# Antibody substitutions against a pyridoxamine 5'-phosphate oxidase domain protein

The target, a bacterial pyridoxamine 5'-phosphate oxidase N-terminal domain-containing protein: MQALNQEVIEAWENREGAIVLTTISPEGIPNAIYAGCVYLHENKQIVVADNYFNKTKQNIENGSKGSILFLTKERKSYQLKGTFSYHHQGPLYEEMKRINPPQHPGHAAVALHIEEVYKGAERLN

The starting antibody Fv: VH: EVQLVESGGGLVQPGGSLRLSCAASGFTLGNFFMTWVRQAPGKGLEWVSYIGREGRVIYYADSVKGRFTISRDNSKNTLYLQMNSLRAEDTAVYYCARAQFKEDLNGMDVWGQGTLVTVSS VL: DIQMTQSPSSLSASVGDRVTITCQASQDIGKYLNWYQQKPGKAPKLLIYDASVLHTGVPSRFSGSGSGTDFTFTISSLQPEDIATYYCQQNLVAPLTFGQGTKVEIK

Here is the predicted structure of the unmutated complex.
């Protein structure tokens, strides 16, 4: 798994608002949620706190690929596509717990293993 | 005037610790990535670490990972480097630099004058 | 990590000479290549970013070109104040590695 290009890191740091996490059911039905408790791990993967996942959790457990979509303050859109891993313990989970607001349950850390990076329609990798 | 000033360098024994500071003036530190670059005596530049605007994006060179900790306090306009388990090969002048990775400027455009760290018995 | 190899390691030239330094990346870095100047006893100074873009205030005798893995830095007419060590640096992906440097002297 490669570190992200600096352009993407710059854009990530310049996000505005919550990110959109998208998954797909085995039947091909998409589910999208806003997520605010997110971080970039070692310039390689995005981690999202599972505070209140339902259909998203089911889709990930069923092996869904998916995406994270975010907008920068300059209104540039970036999409990161890949596969997921689900962590109930270990370093990704513990970092999520440090960042997650203490009133939120923080059931697990969901990591997106990034395979494709897009700026609008343009593929960057 | 845009300026970065490093401090905290000195002589330290192997295995020791030292904390460097980098004070920014003339600009808001929180708008930039901040970088540490070092230069051993008579040698070239070696990139050490950077830290993102809010202190959450962090990356280290393999030579220092696990021993050095970069941090920032944007309210004090100051960047830090905590250096632990120091080795003779960490002897260098340490520069801080501000960085951007954007189309209109993509690099380290402001540098401090450096602070010398000597690791010796 | 991406290794950056500069050539030559040092050179000596006369005032007014054209000076060329090359930099090679161990993998394709697009145009994400910067050049820095470091005068003796001083901090580095950004001259060129994105392979060919002069930073604000940099004299036009400095130029850069290239993309992918092979890059060139040129001083069109060497001046006495250009005595320095010049470094290339890849700016595509961390760690943001430097070349070994090229020392330029006036003979």
């Amino acid at each position: 798994m490669q570190a992200l290009n600096q352009e993407v890191i710059e854009a990530w740091e310049n996000r505005e608002g919550a990110i959109v996490l998208t998954t797909i059911s085995p039947e091909g039905i998409p589910n999208a949620i806003y997520a605010g408790c997110v971080y970039l791990h070692e310039n390689k993967q995005i981690v999202v706190a599972d505070n209140y996942f339902n259909k998203t959790k089911q889709n990930i457990e069923n092996g869904s690929k998916g995406s994270i979509l975010f907008l920068t303050k300059e209104r540039k859109s970036y999409q990161l596509k890949g596969t997921f891993s689900y962590h109930h313990q270990g370093p990704l989970y513990e970092e999520m717990k440090r960042i997650n607001p203490p009133q939120h349950p923080g059931h697990a850390a969901v990591a997106l293993h990034i395979e494709e990076v897009y700026k609008g329609a343009e593929r960057l990798n | 005037e845009v300026q970065l000033v490093e401090s905290g360098g000195g002589l330290v024994q192997p295995g020791g610790s030292l904390r460097l500071s980098c004070a920014a003036s003339g600009f808001t530190l929180g708008n930039f990535f901040m970088t540490w670059v070092r230069q051993a005596p008579g040698k070239g530049l070696e990139w050490v670490s950077y830290i993102g605007r809010e202190g959450r994006v962090i990356y280290y060179a393999d030579s220092v990972k696990g021993r050095f900790t970069i941090s920032r306090d944007n309210s004090k306009n100051t960047l830090y480097l905590q250096m632990n388990s120091l080795r003779a090969e960490d002897t260098a002048v340490y520069y801080c630099a501000r960085a951007q990775f954007k189309e209109d400027l993509n690099g380290m455009d402001v540098w401090g004058q450096g602070t010398l760290v000597t690791v010796s018995s | 990590d991406i290794q950056m190899t500069q050539s030559p390691s040092s050179l000596s030239a006369s005032v007014g000479d054209r000076v060329t330094i090359t930099c090679q990346a161990s993998q394709d870095i697009g145009k994400y290549l910067n050049w820095y100047q470091q005068k003796p006893g001083k901090a580095p100074k950004l001259l060129i970013y994105d392979a060919s873009v002069l930073h604000t205030g940099v004299p036009s005798r400095f130029s850069g070109s290239g993309s992918g893995t092979d890059f060139t830095f040129t001083i069109s007419s060497l001046q006495p104040e250009d005595i320095a060590t010049y470094y290339c640096q890849q700016n595509l992906v961390a760690p943001l590695t430097f070349g070994q440097g090229t020392k330029v002297e006036i003979k």

The site is the target's N-terminal segment, including a helix from Gln6 to Asn14, and a nearby stretch around Leu40 to Asn43. All structures and binding outcomes here come from a model rather than from measurement. Numbering runs sequentially along each chain, and each design is compared with its parent, the best design so far.

## The helix and its flanks

The first design combines heavy F33N and light V93S. In the parent, heavy Phe33 lies against target Ile9, Glu10 and Glu13, and light Val93 touches target Ala3. The pair is predicted to impair binding severely. No reliable complex emerges, perhaps because both substitutions give up nonpolar surface.

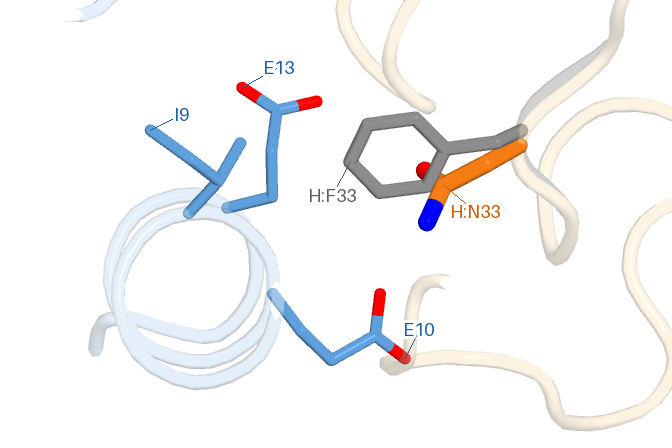
Heavy F33N overlaid on the parent's pose near target Ile9, Glu10 and Glu13, with the old side chain gray, the new one orange and the target blue. Each close-up shows one of several predicted models, with close polar atoms joined by dashes; the text goes by what most predictions agree on, which may be fewer bonds.

Next come heavy F101Y and light L92R. Heavy Phe101 rests on target Gln6 and Glu10, while light Leu92 touches target Asn5 and forms a backbone-to-backbone hydrogen bond with Gln6. Predicted binding is greatly impaired, and the pose is uncertain. The added hydroxyl or the long, charged arginine may be hard to accommodate.

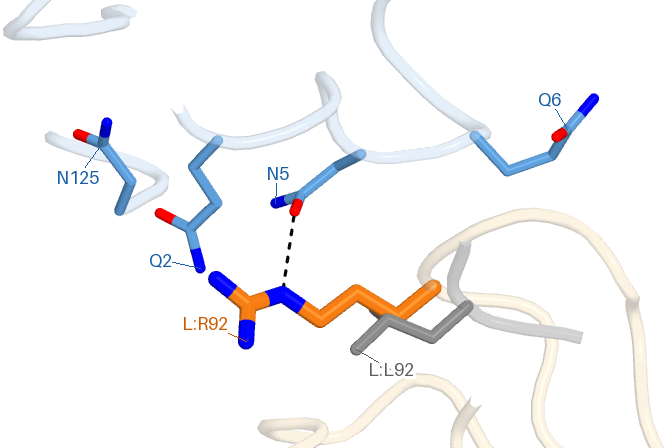
Light L92R with target Gln2, Asn5, Gln6 and Asn125.

Heavy F33Y, Y59D and F101L alter both phenylalanines on the helix and the tyrosine that meets target Glu42 and Asn43. This design is predicted to impair binding sharply. Its placement is unreliable, though heavy Asp59 could plausibly repel target Glu42.

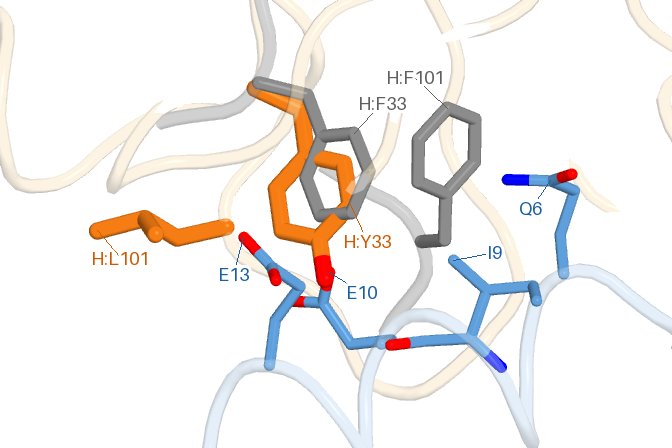
Heavy F33Y and F101L overlaid on the parent's pose beside target Gln6, Ile9, Glu10 and Glu13.

Heavy R56N removes a positive charge close to target Arg15, and light L96F enlarges a residue touching target Gln6. Together they are predicted to impair binding greatly. The model cannot settle on a complex, so any relief of repulsion is evidently not enough.

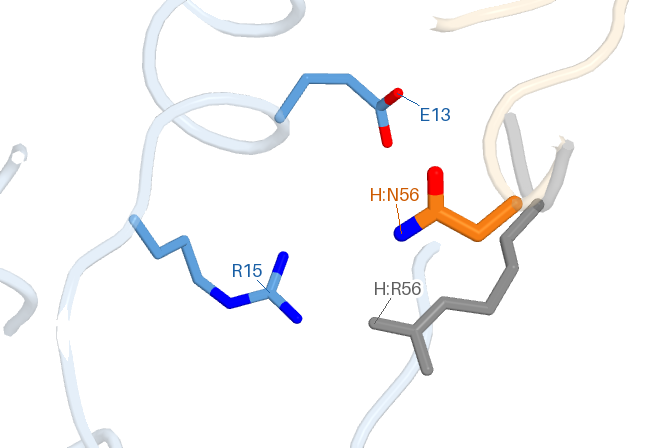
Heavy R56N overlaid on the parent's pose near target Glu13 and Arg15.

Heavy R53W and F101H follow. Heavy Arg53 forms a salt bridge with target Glu10 and a backbone hydrogen bond to Glu13, and heavy Phe101 covers target Gln6 and Glu10. The design is predicted to impair binding. Heavy Trp53 keeps the hydrogen bond and lies along target Glu10, Glu13 and Asn14, but cannot form the salt bridge, while heavy His101 makes no lasting contact. These losses probably outweigh a new salt bridge from heavy Glu54 to target Lys73.

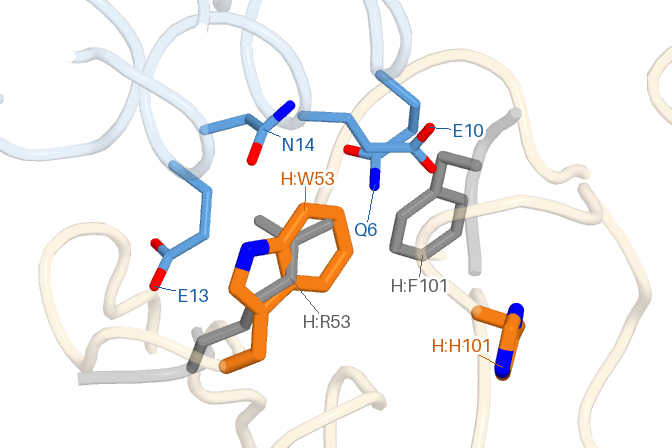
Heavy R53W and F101H with target Gln6, Glu10, Glu13 and Asn14.

## CDR-L3 and the target's N-terminus

Light L92N and V93I change the neighbors that touch target Asn5 and Ala3, respectively. This pair is predicted to improve binding and becomes the parent. Light Asn92 loses the Asn5 contact but keeps the backbone bond to target Gln6, while light Ile93 reaches target Gln2, Ala3 and Asn5. Isoleucine's extra carbon may cover this segment better, although neither substitution is tested alone.

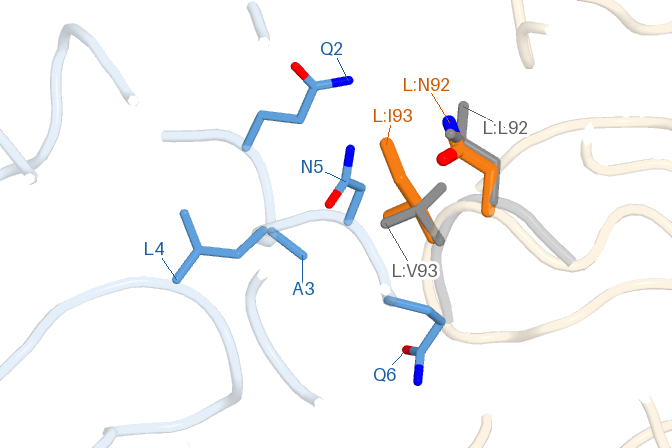
Light V93I and L92N with target Gln2, Ala3, Leu4, Asn5 and Gln6.

## The heavy-chain loops along the helix

Heavy L29F changes a residue with no persistent target contact, and heavy V57I extends one resting on target Glu13. The combination is predicted to impair binding. Heavy Phe29 stays off the target, and heavy Ile57 touches target Ile9, Glu13 and Leu40. However, heavy Tyr59 loses target Glu42, and light Ile93 loses target Asn5. Extra bulk may shift the fit, but the contacts give no clear explanation.

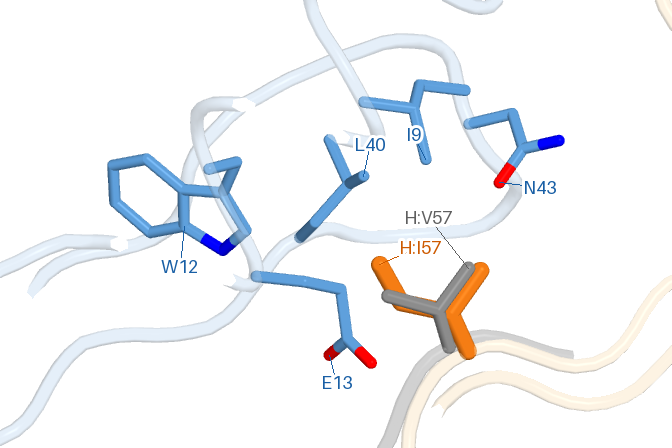
Heavy V57I with target Ile9, Trp12, Glu13, Leu40 and Asn43.

Heavy F33L, Y50M and F101V replace aromatic residues. Heavy Phe33 touches target Ile9 and Glu13, heavy Phe101 touches target Gln6, and heavy Tyr50 hydrogen-bonds to target Gln6 and Asn43. A large impairment of binding is predicted, with no dependable pose. Nonpolar character alone seems unable to replace these rings and the tyrosine hydroxyl.

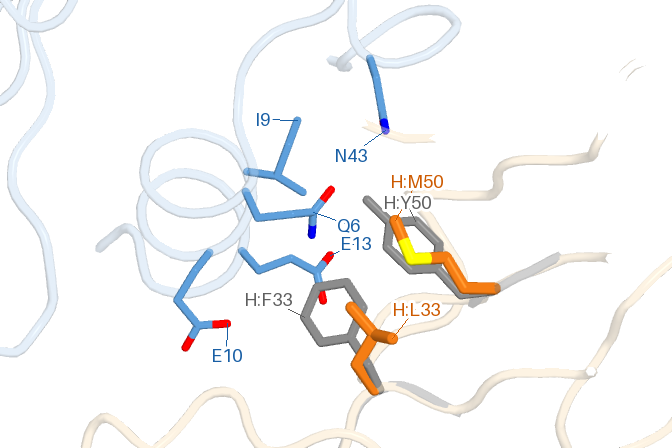
Heavy F33L and Y50M overlaid on the parent's pose beside target Gln6, Ile9, Glu10, Glu13 and Asn43.

Another design pairs heavy Y50K with heavy E54W and K102G. In the parent, heavy Tyr50 links target Gln6 and Asn43, heavy Glu54 grazes target Glu13, and heavy Lys102 leans on target Glu10. These substitutions are predicted to impair binding severely. The complex is unresolved, and a flexible lysine may be a poor replacement for a rigidly held hydroxyl.

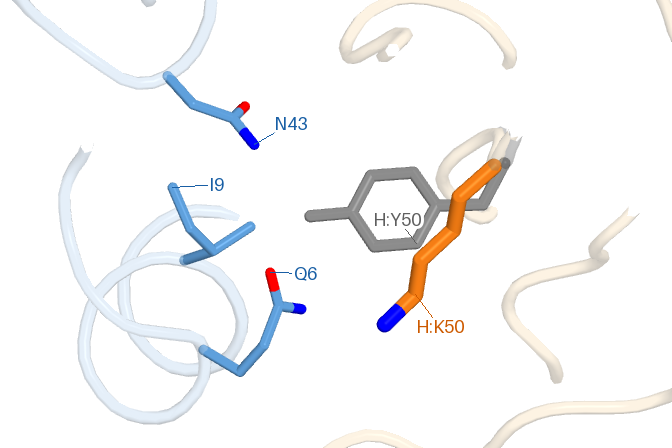
Heavy Y50K overlaid on the parent's pose near target Gln6, Ile9 and Asn43.

Heavy F33N, heavy Y50E and light L96N place polar groups where the parent meets target Gln6, Ile9, Glu13 and Asn43. Predicted binding is again greatly impaired. No convincing pose remains, possibly because too little nonpolar surface is left against the helix.

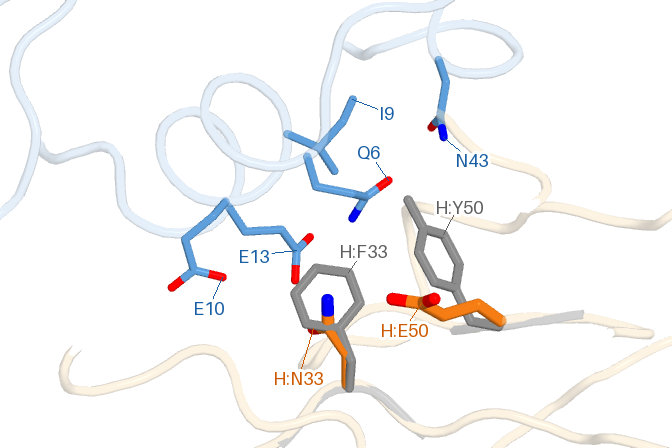
Heavy F33N and Y50E overlaid on the parent's pose beside target Gln6, Ile9, Glu10, Glu13 and Asn43.

Heavy F33W enlarges the ring on target Ile9 and Glu13, while heavy A99F and D104S change residues without stable target contacts. The design is predicted to improve binding, and all three substitutions are carried forward. Heavy Trp33 retains both contacts and adds a hydrogen bond to target Glu10, presumably through its indole NH. Heavy Phe99 reaches target Gln6 as light Leu96 recedes, and heavy Ser104 stays clear. Heavy Glu54 and Gly55 gain backbone hydrogen bonds to target Glu13, and heavy Glu54 pairs with target Lys73. A closer fit along the helix is a likely reason, though no single substitution can be credited.

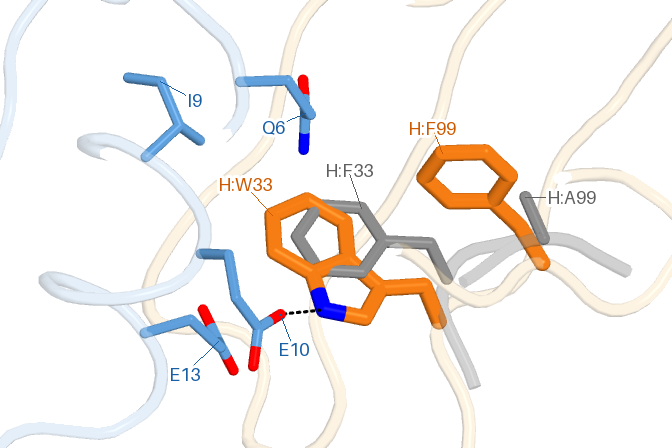
Heavy F33W and A99F with target Gln6, Ile9, Glu10 and Glu13.

Heavy Y50S, R56Y and F101K come next. Besides the heavy Tyr50 hydrogen bonds, this parent has heavy Arg56 bonded to the backbone of target Glu13 and Arg15, and heavy Phe101 against target Gln6 and Glu7. The model predicts greatly impaired binding and cannot place the antibody reliably. Several anchors are probably lost at once.

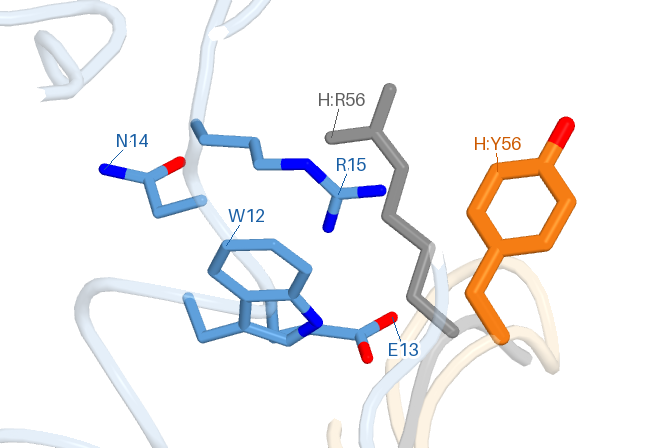
Heavy R56Y overlaid on the parent's pose near target Trp12, Glu13, Asn14 and Arg15.

Heavy V57N accompanies light I93L. Heavy Val57 now sits against target Ile9, Glu13 and Leu40, with a backbone bond to Glu13, and light Ile93 touches target Ala3 and Asn5. This pair is predicted to impair binding sharply. Light Leu93 keeps both contacts, but heavy Asn57 only brushes the target. Heavy Gly55 and Arg56 lose backbone bonds to target Glu13, and the salt bridge to target Lys73 disappears. A polar residue on this nonpolar patch probably unseats CDR-H2.

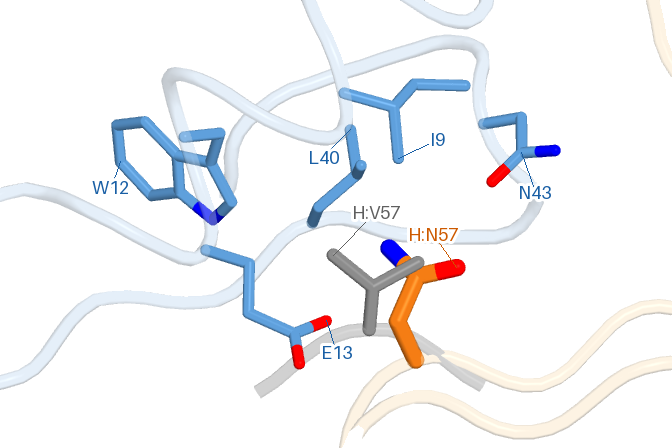
Heavy V57N with target Ile9, Trp12, Glu13, Leu40 and Asn43.

## Around target Gln6

Heavy Y50I is combined with light A94Q and L96Q. Heavy Tyr50 bonds to target Gln6 and Asn43, whereas light Ala94 only skims target Ala3 and Asn43, and light Leu96 skims target Gln6. Binding is predicted to be severely impaired, and the pose is doubtful. Isoleucine cannot make the tyrosine's hydrogen bonds, and the glutamines may crowd the interface.

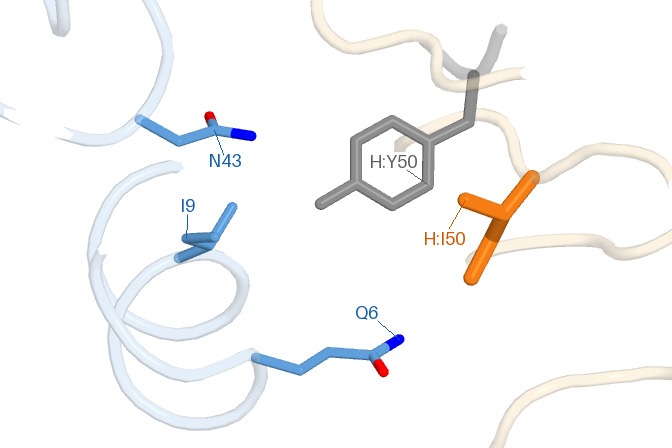
Heavy Y50I with target Gln6, Ile9 and Asn43.

Heavy Y50D and light N92H each change a residue hydrogen-bonded to target Gln6, the latter through its backbone. The design is predicted to impair binding greatly. No trustworthy complex forms, and aspartate is probably too short to link target Gln6 and Asn43.

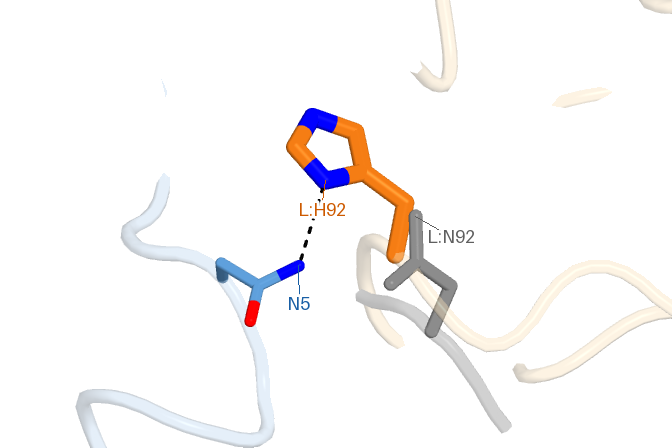
Light N92H with target Asn5.

## What the target wants

The best design carries heavy F33W, A99F and D104S with light L92N and V93I. It is predicted to bind far better than the starting antibody, with a confidently modelled interface.

Its sequence: VH: EVQLVESGGGLVQPGGSLRLSCAASGFTLGNFWMTWVRQAPGKGLEWVSYIGREGRVIYYADSVKGRFTISRDNSKNTLYLQMNSLRAEDTAVYYCARFQFKESLNGMDVWGQGTLVTVSS VL: DIQMTQSPSSLSASVGDRVTITCQASQDIGKYLNWYQQKPGKAPKLLIYDASVLHTGVPSRFSGSGSGTDFTFTISSLQPEDIATYYCQQNNIAPLTFGQGTKVEIK

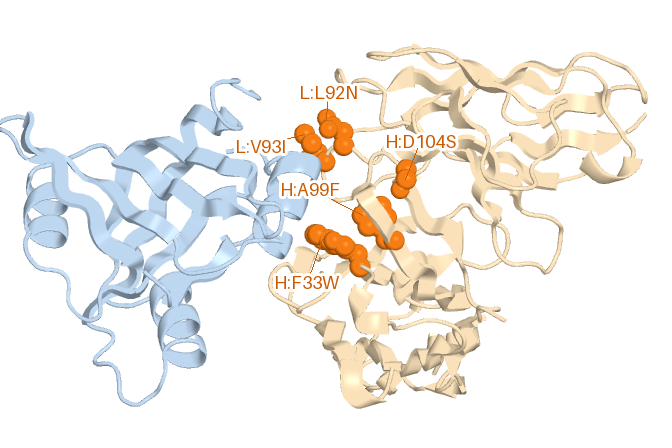
The final complex, with the target pale blue, the antibody pale orange and the side chains that differ from the start as orange spheres.

The predictions favor aromatic residues along the helix. Heavy Trp33 covers target Ile9 and Glu13 and bonds to Glu10, while heavy Tyr50, Phe99 and Phe101 surround target Gln6. Every design replacing heavy Tyr50 or Phe101 is predicted to impair binding, although each includes other substitutions.

CDR-H2 appears to need its backbone hydrogen bonds to target Glu13 and a compact, nonpolar valine at heavy 57. The favored charges pair heavy Arg53 with target Glu10, heavy Glu54 with target Lys73, and heavy Lys65 with target Glu42, which heavy Tyr59 also touches. Heavy Arg56 contributes hydrogen bonds despite the like charge of target Arg15.

On the light chain, the predictions favor Asn92, with its backbone bonded to target Gln6, and Ile93 against target Ala3 and Asn5. They disfavor combinations that strip aromatic rings from the helix, put small polar groups on nonpolar contacts, or trade away the salt bridge to target Glu10 for bulk.